Nanobody design against an anti-sigma factor antagonist

The starting design was a 122-residue nanobody whose three CDR loops rested on a largely helical face of the target, an anti-sigma factor antagonist from an unclassified Butyrivibrio.

Starting design: QVQLVESGGGLVQAGGSLRLSCAASGRDTFIPLMGWFRQAPGKERDIVAAITRIKGETYYADSVKGRFTISRDNAKNTVYLQMNSLKPEDTAVYYCNAKSINLDTLLPSESWGQGTQVTVSS

Target: MDFSVNKTLDGKKLTAEVIGSLNTNTSPLLLKELENALENIDELVLDLKEMPYTSSAGVRAILLMLQTMEKHGTMKLVNVNDEVKELLDTIGFLELLTVE

The predicted pose of the binder on its target:
């Protein structure tokens, strides 16, 4: 049940693999891990293969990162499971995100 | 809550140009879509142009296509409407509009500017 973030930087492309669920306790850890990187990259990829669940706190964190990236780059989510996609769709945010 | 500050309206001769600006501000809010609407006397408020903040996709009403250009500066939270080849029928109050999401509640909302008058004389 441990939460972690694995980062891979290739030039100006940052891939962050989120391992574990995003909730009120872990979302600040994700934001802290990425806070210094987002301003200096052109592309953020959130790899959610190992993220089984997100709460509203996790959705907020994703939108905050998107808000930062929209000023100078792009952001996308990859490997999002069907349950998380359904949640995002139900609350009306799936269309705001680039999900592959 | 989102506040929208418009500028750039005025009186111009037909065939002239104006550039409208709308700066958005607000704490704890995400704004995926901004645009311009206009309302002539006795008419309903109609969409003129819109732009998405993420992909920069644009929409234009048929009556302004080829003459008006919407653009954005995401770093300044500002959208612009360049209005060229103005006609008397473009005379209206122009309103900035933003569709936003409150980041604390994740609820959508809609905000409008106070309006700026554009008058095109013949």
């Amino acid at each position: 049940m441990d939460f972690s973030v694995n980062k891979t930087l290739d030039g100006k492309k940052l891939t962050a693999e989120v391992i574990g669920s995003l909730n009120t306790n872990t979302s600040p850890l994700l934001l802290k891990e990425l806070e210094n990187a987002l301003e200096n990259i052109d592309e953020l990829v959130l790899d959610l293969k190992e993220m089984p669940y997100t709460s509203s706190a996790g959705v907020r964190a994703i939108l905050l990162m998107l808000q930062t990236m929209e000023k100078h780059g792009t952001m996308k989510l990859v490997n999002v499971n069907d349950e998380v996609k359904e949640l995002l769709d139900t609350i009306g945010f799936l269309e705001l995100l680039t999900v592959e | 809550q989102v506040q929208l500050v418009e500028s750039g309206g005025g009186l111009v001769q037909a065939g002239g140009s104006l550039r409208l600006s709308c700066a958005a501000s607000g704490r704890d809010t995400f704004i995926p879509l901004m645009g311009w609407f206009r309302q002539a006397p006795g008419k309903e408020r109609d969409i003129v142009a819109a732009i998405t903040r993420i992909k920069g996709e644009t929409y234009y009403a048929d009556s302004v296509k080829g003459r008006f250009t919407i653009s954005r500066d995401n770093a300044k939270n500002t959208v612009y409407l360049q209005m060229n080849s103005l006609k008397p029928e473009d005379t209206a109050v122009y309103y900035c509009n933003a569709k936003s999401i409150n980041l604390d509640t994740l609820l959508p909302s809609e905000s409008w500017g106070q309006g700026t008058q554009v008058t095109v004389s013949s």

Nothing was measured in a laboratory: every structure and outcome was computed. Residues are numbered sequentially along each chain, not by an antibody scheme.

In CDR1, the backbone of Thr29 hydrogen-bonded to target Gln67, Phe30 lay against target Leu66 and Gln67, and Pro32 met target Leu96. In CDR2, Arg53 formed a salt bridge with target Glu70, while Ile54 touched target Leu66 and Glu70. In CDR3, Ile101, Leu103 and Leu106 covered a hydrophobic patch that included target Val59, Leu63, Leu64 and Phe93. Target Arg60 paired with binder Asp104 and hydrogen-bonded to the backbone of binder Leu103. Each candidate was made from the best design so far, called the incumbent, and compared with it.

1. The first candidate, I54V/P108Y, was predicted to bind more weakly than the incumbent. Valine removed a methyl group from the side chain facing target Leu66 and Glu70, and tyrosine replaced a CDR3 proline that had no lasting contact. The candidate could not be placed reliably on the target, so contacts did not explain the loss.

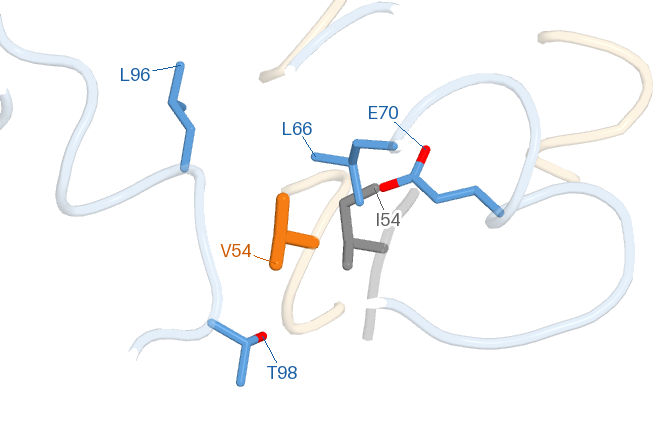
I54V near target Leu66, Glu70, Leu96 and Thr98, with the old side chain gray, the new one orange and target residues blue. Here and below, any dashes link polar atoms that lie close in one sampled model; some don't hold up in repeat predictions, and the text doesn't count them.

2. I54V/N102D was likely a setback for binding. The same shortening in CDR2 came with a new negative charge in CDR3, where Asn102 had made no consistent contact with the target. Again no dependable binding arrangement emerged, and neither replacement could be blamed separately.

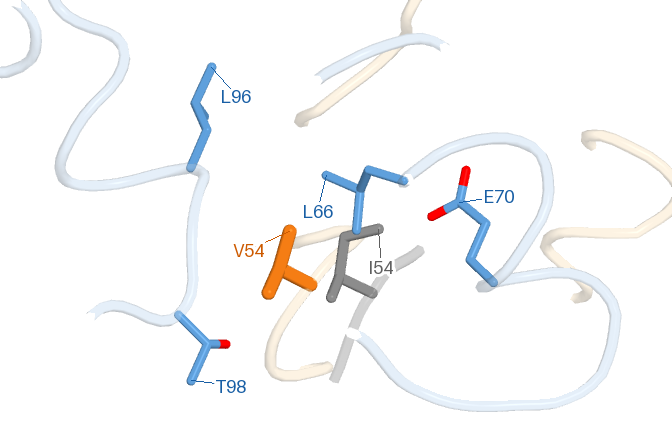
I54V beside target Leu66, Glu70, Leu96 and Thr98.

3. The K55H/D104N variant's affinity was estimated to be close to that of the incumbent, which was retained. In CDR2, His55 settled against target Thr98, which lysine had only grazed. Neutral Asn104 gave up the salt bridge to target Arg60. Either that bridge contributed little or the new packing made up for it.

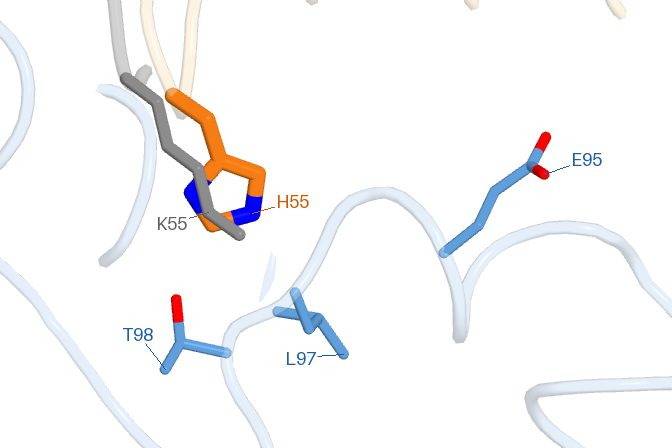
K55H with target Glu95, Leu97 and Thr98.

4. Carrying P32A/I54V, the binder formed a modelled interaction stronger than the incumbent's, and both replacements were carried forward. Ala32 scarcely reached target Leu96, Val54 kept target Leu66 but left Glu70, and binder Leu103 lost target Leu64. Reduced contact did not explain a gain. Removing proline may have let CDR1 settle more comfortably, but that replacement was not tested alone.

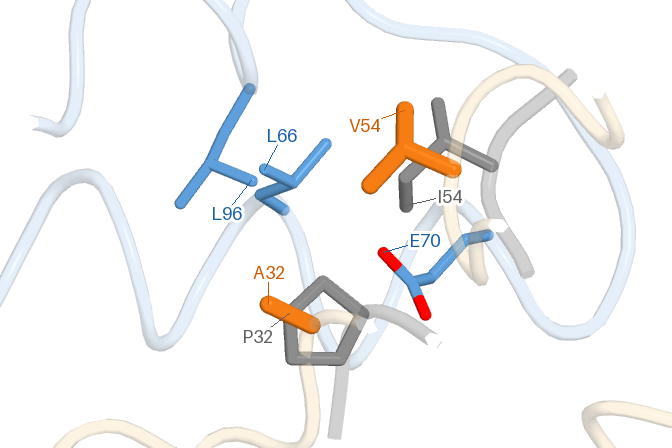
P32A and I54V with target Leu66, Glu70 and Leu96.

5. With F30Y in place, the target was predicted to be engaged worse than by the incumbent. Both rings lay against target Leu66, Gln67, Glu70 and Leu96. Tyrosine added a hydrogen bond to Glu70, and binder Val54 gained contact with Leu96. Partly burying a hydroxyl strips water from it, and the new bond may not have repaid that cost.

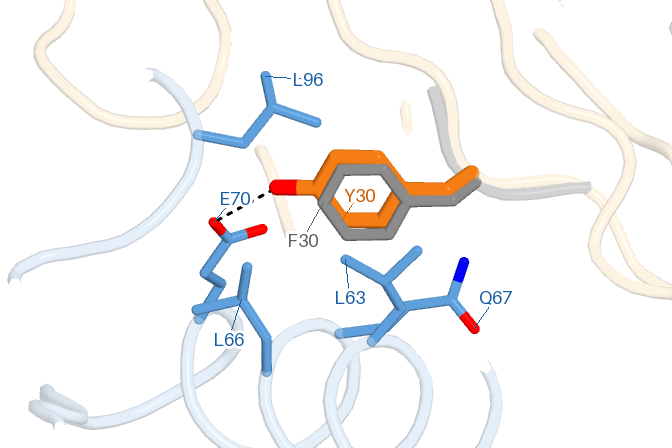
F30Y among target Leu63, Leu66, Gln67, Glu70 and Leu96.

6. According to the model, L103F likely diminished binding. Leu103 had rested on target Leu63 while its backbone hydrogen-bonded to target Arg60. Phenylalanine spread across target Leu63, Leu64 and Gln67, and binder Val54 reached target Leu96, but the backbone bond disappeared. The larger ring may have pushed CDR3 out of position.

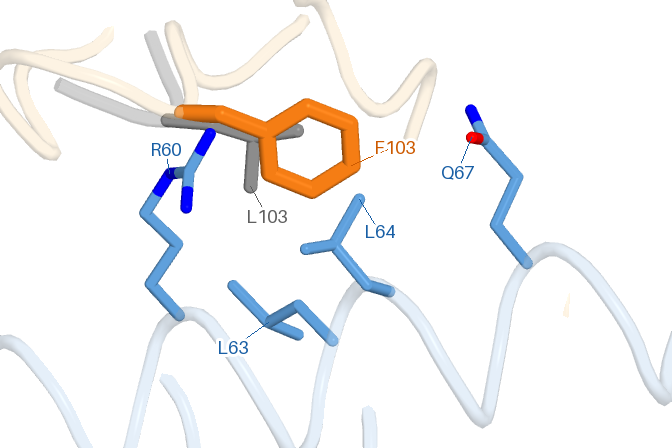
L103F with target Arg60, Leu63, Leu64 and Gln67.

7. The next candidate, R53I/V54E, was predicted to bind about as strongly as the incumbent and was not kept. Ile53 lost the salt bridge to target Glu70 and hardly touched that residue. Glu54 lay against target Leu66 and Glu70, bringing like charges together. This region appeared tolerant, although opposing effects could have cancelled.

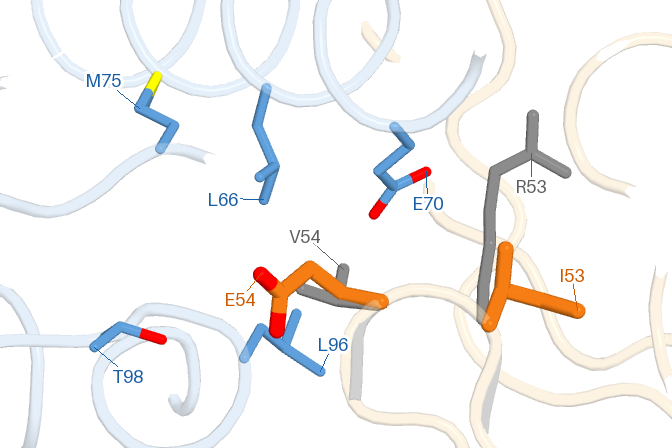
R53I and V54E with target Leu66, Glu70, Met75, Leu96 and Thr98.

8. R53G was likely a wash for binding, and the incumbent stayed. Removing the side chain ended both its packing and its salt bridge with target Glu70, while Asn74 of the binder's framework came to rest on that glutamate. The arginine therefore seemed dispensable, as often happens when water competes with a surface ion pair.

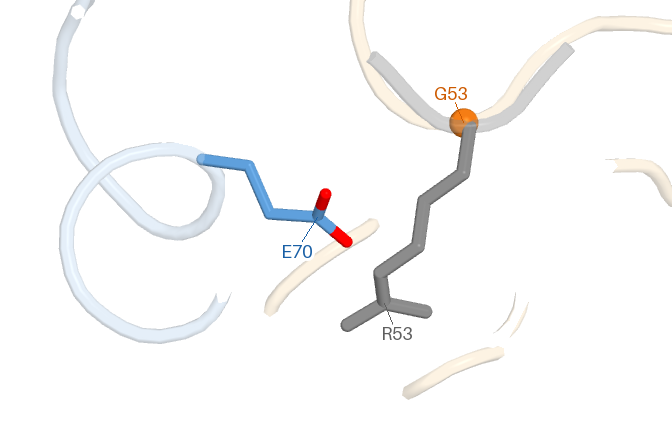
R53G beside target Glu70.

9. The K55E/D104P variant's affinity was estimated to be far lower than the incumbent's. Lys55 had hydrogen-bonded to the backbone of target Glu95, and Asp104 had paired with target Arg60. Glutamate cannot donate such a bond and might have been repelled by Glu95, while proline removed a charge and restricted the CDR3 backbone. With no reliable placement of the candidate, these explanations remained conjecture.

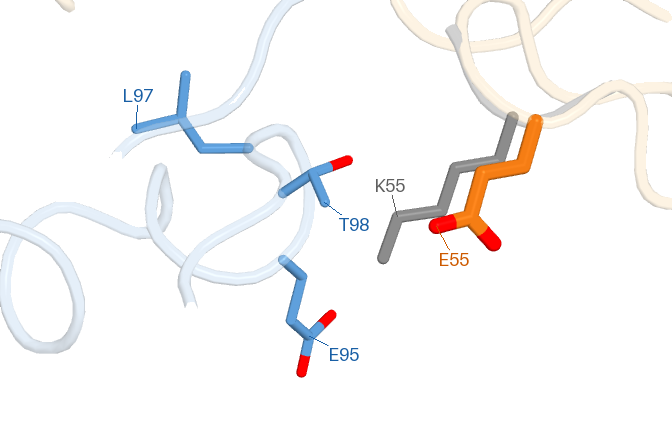
K55E with target Glu95, Leu97 and Thr98.

10. Carrying D104N/P108Y, the binder formed a stronger predicted interaction and became the incumbent. Asn104 surrendered the salt bridge to target Arg60. Where proline had made no steady contact, Tyr108 lay against target Phe93 and hydrogen-bonded to the backbone of target Gly92. A ring tipped with a hydroxyl plausibly suited this meeting of helix and loop, though the replacements were not separated. P108Y had also been part of the unsuccessful first candidate, so the surrounding sequence seemed to matter.

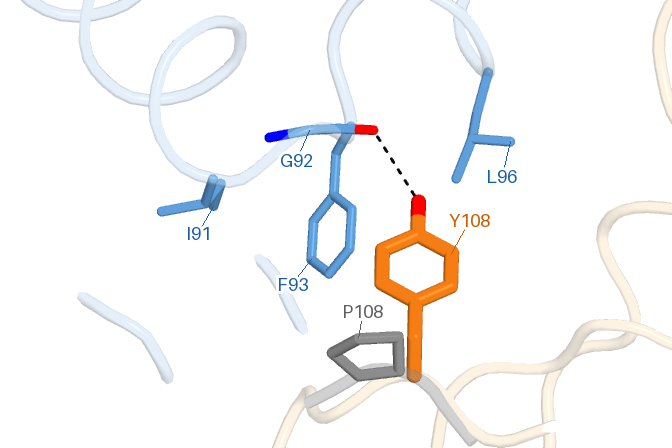
P108Y with target Ile91, Gly92, Phe93 and Leu96.

11. With V54I/L103V in place, the target was predicted to be engaged far worse than by the incumbent. Ile54 regained target Glu70, and Val103 touched target Leu63 and Leu64 but lost the backbone bond to Arg60. Binder Ile101, Leu106 and Tyr108 all lost their packing against target Phe93. New contacts from binder Ala32 to target Leu96 and from binder Asn104 to target Arg60 did not compensate. Valine, which branches close to the backbone, may have distorted CDR3, but Ile54 could have contributed too.

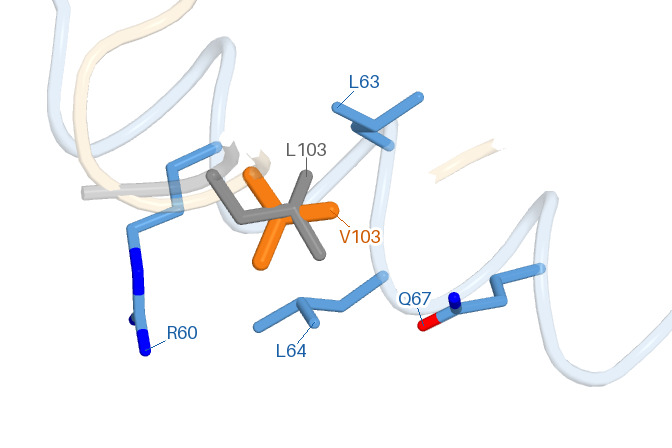
L103V with target Arg60, Leu63, Leu64 and Gln67.

12. According to the model, R53I likely enhanced binding, and it was carried forward. By this stage Arg53 only brushed target Glu70, and isoleucine did the same. The difference appeared in the binder's framework, where Asn77 and the backbone of Asn74 gained hydrogen bonds to target Lys71. Removing a positive charge may have eased the approach to that lysine. The earlier neutral candidates at this position had each sacrificed a salt bridge, a cost that no longer applied.

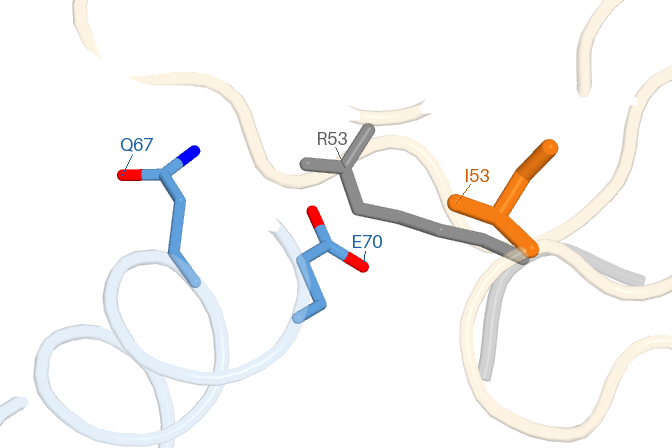
R53I with target Gln67 and Glu70.

13. Evaluated next, N104K/Y108I was predicted to bind more weakly than the incumbent. Asn104 had skimmed target Arg60, whereas lysine, sharing the arginine's charge, found no stable partner. Ile108 kept neither the tyrosine's bond to target Gly92 nor its packing against Phe93. Losing that foothold was a plausible cause, although charge repulsion could not be excluded.

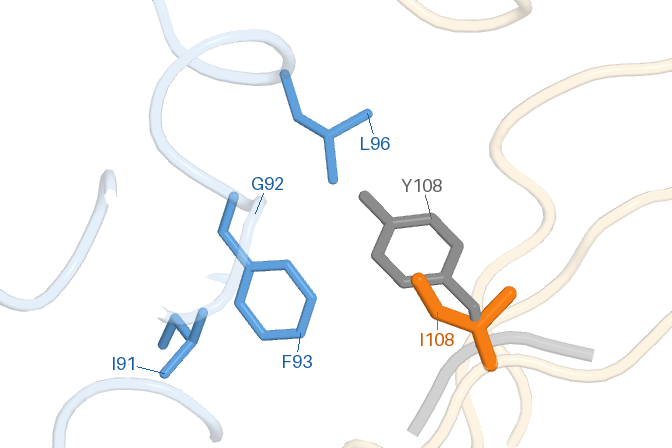
Y108I with target Ile91, Gly92, Phe93 and Leu96.

14. T29F/K55H likely made no real difference to binding and was not adopted. Phe29 preserved the hydrogen bond to target Gln67, which came from the binder's backbone and so did not require threonine. His55 exchanged lysine's bonds to the backbone of target Glu95 and Leu97 for a bond to Thr98, and binder Phe30 gained target Leu96. The trade appeared roughly even.

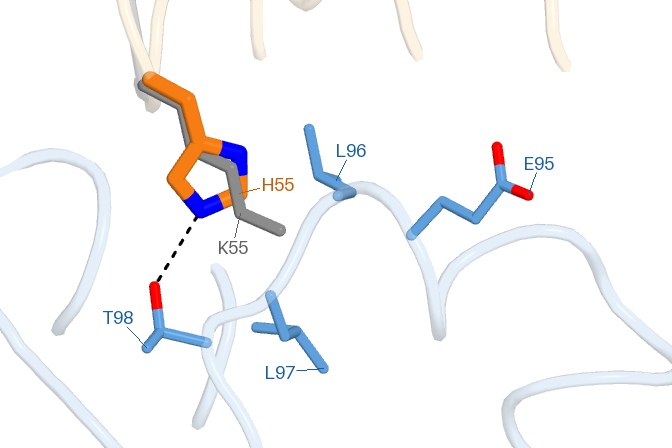
K55H with target Glu95, Leu96, Leu97 and Thr98.

15. The I101H/L103V variant's affinity was estimated to be far below the incumbent's. Ile101 had spanned target Leu63 and Phe93, while Leu103 had touched Leu63 and bonded through its backbone to target Arg60. No trustworthy arrangement was obtained for the candidate. A polar ring and a shorter side chain probably suited this hydrophobic patch poorly, but their separate effects were unknown.

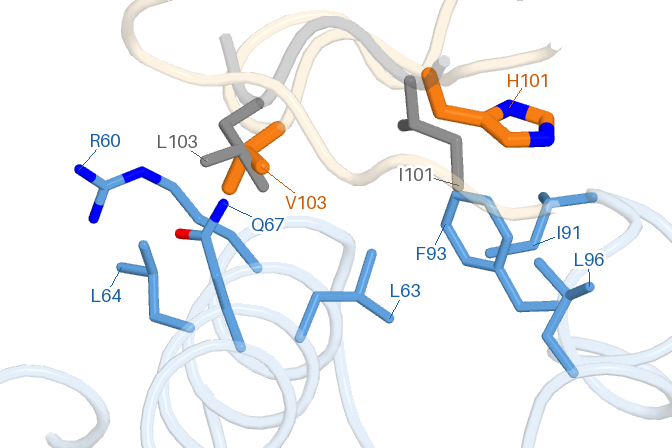
I101H and L103V with target Arg60, Leu63, Leu64, Gln67, Ile91, Phe93 and Leu96.

16. Carrying I101L/Y108I, the binder formed a far weaker modelled interaction than the incumbent did. Leu101 retained target Phe93 but lost Leu63, and Ile108 again failed to hold target Gly92 or Phe93. Both new side chains were hydrophobic, which suggested that shape, reach or hydrogen bonding mattered here as well as oiliness.

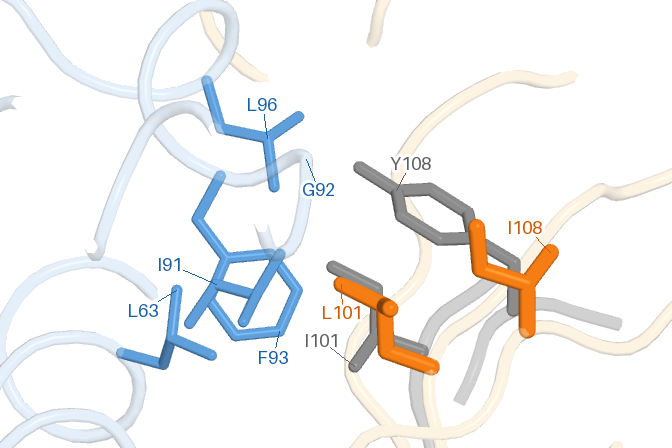
I101L and Y108I with target Leu63, Ile91, Gly92, Phe93 and Leu96.

17. With L103Y in place, predicted engagement of the target was far worse than the incumbent's. Tyrosine lay across target Arg60, Leu63, Leu64 and Gln67 and hydrogen-bonded to Gln67. However, the backbone bond to Arg60 vanished, and binder Ile101 left target Leu63. As with phenylalanine, broader local contact seemed to come at the expense of the loop's fit.

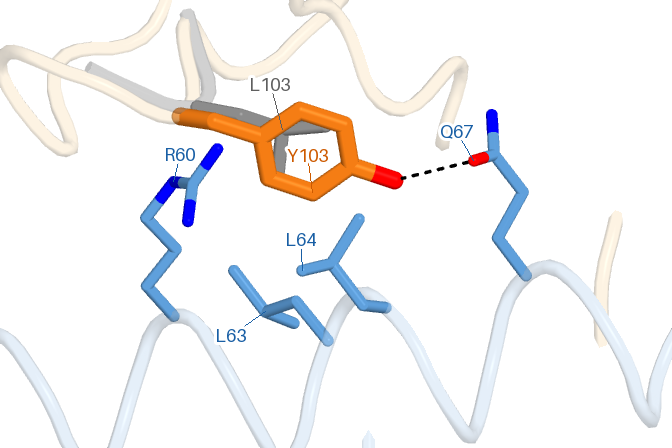
L103Y with target Arg60, Leu63, Leu64 and Gln67.

The best design overall was candidate 12, which carried P32A/R53I/I54V/D104N/P108Y. It was predicted to bind far better than the starting design, with moderate confidence in the modelled interface.

Final design: QVQLVESGGGLVQAGGSLRLSCAASGRDTFIALMGWFRQAPGKERDIVAAITIVKGETYYADSVKGRFTISRDNAKNTVYLQMNSLKPEDTAVYYCNAKSINLNTLLYSESWGQGTQVTVSS

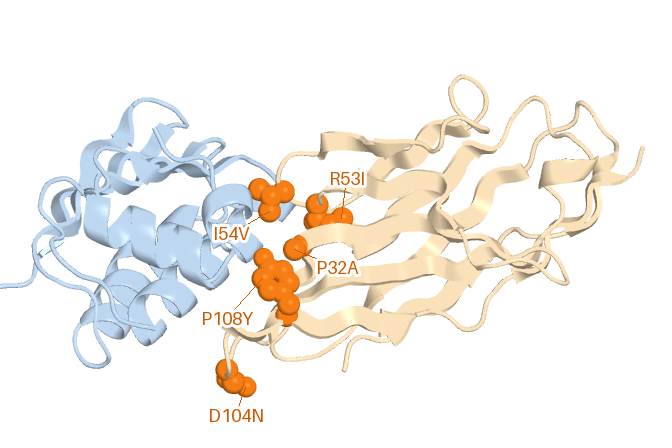
The final complex, with the target pale blue, the binder pale orange and the side chains that differ from the start as orange spheres.

The predictions favored a binder whose CDR3 fitted closely over the hydrophobic surface around target Leu63 and Phe93. Binder Ile101 bridged those residues, and Leu106, which was never varied, covered target Ser56, Val59, Arg60 and Phe93. Binder position 103 was best served by leucine, with its backbone bonded to target Arg60; every candidate with an aromatic ring or valine there fared worse. Tyrosine at binder position 108 offered both a ring for target Phe93 and a hydrogen bond to Gly92.

Outside CDR3, the favored binder had phenylalanine at 30 and a compact valine at 54 against target Leu66, with alanine at 32. Uncharged isoleucine at 53 accompanied framework bonds to target Lys71, and a hydrogen-bond donor at 55, lysine or histidine, suited the target stretch from Glu95 to Thr98. Neither starting salt bridge appeared necessary. The predictions argued against tyrosine at binder position 30 and, from paired replacements only, against histidine or leucine at 101, isoleucine at 108, glutamate at 55, and proline or lysine at 104. They did not reward extra contact that cost CDR3 its backbone bond to target Arg60.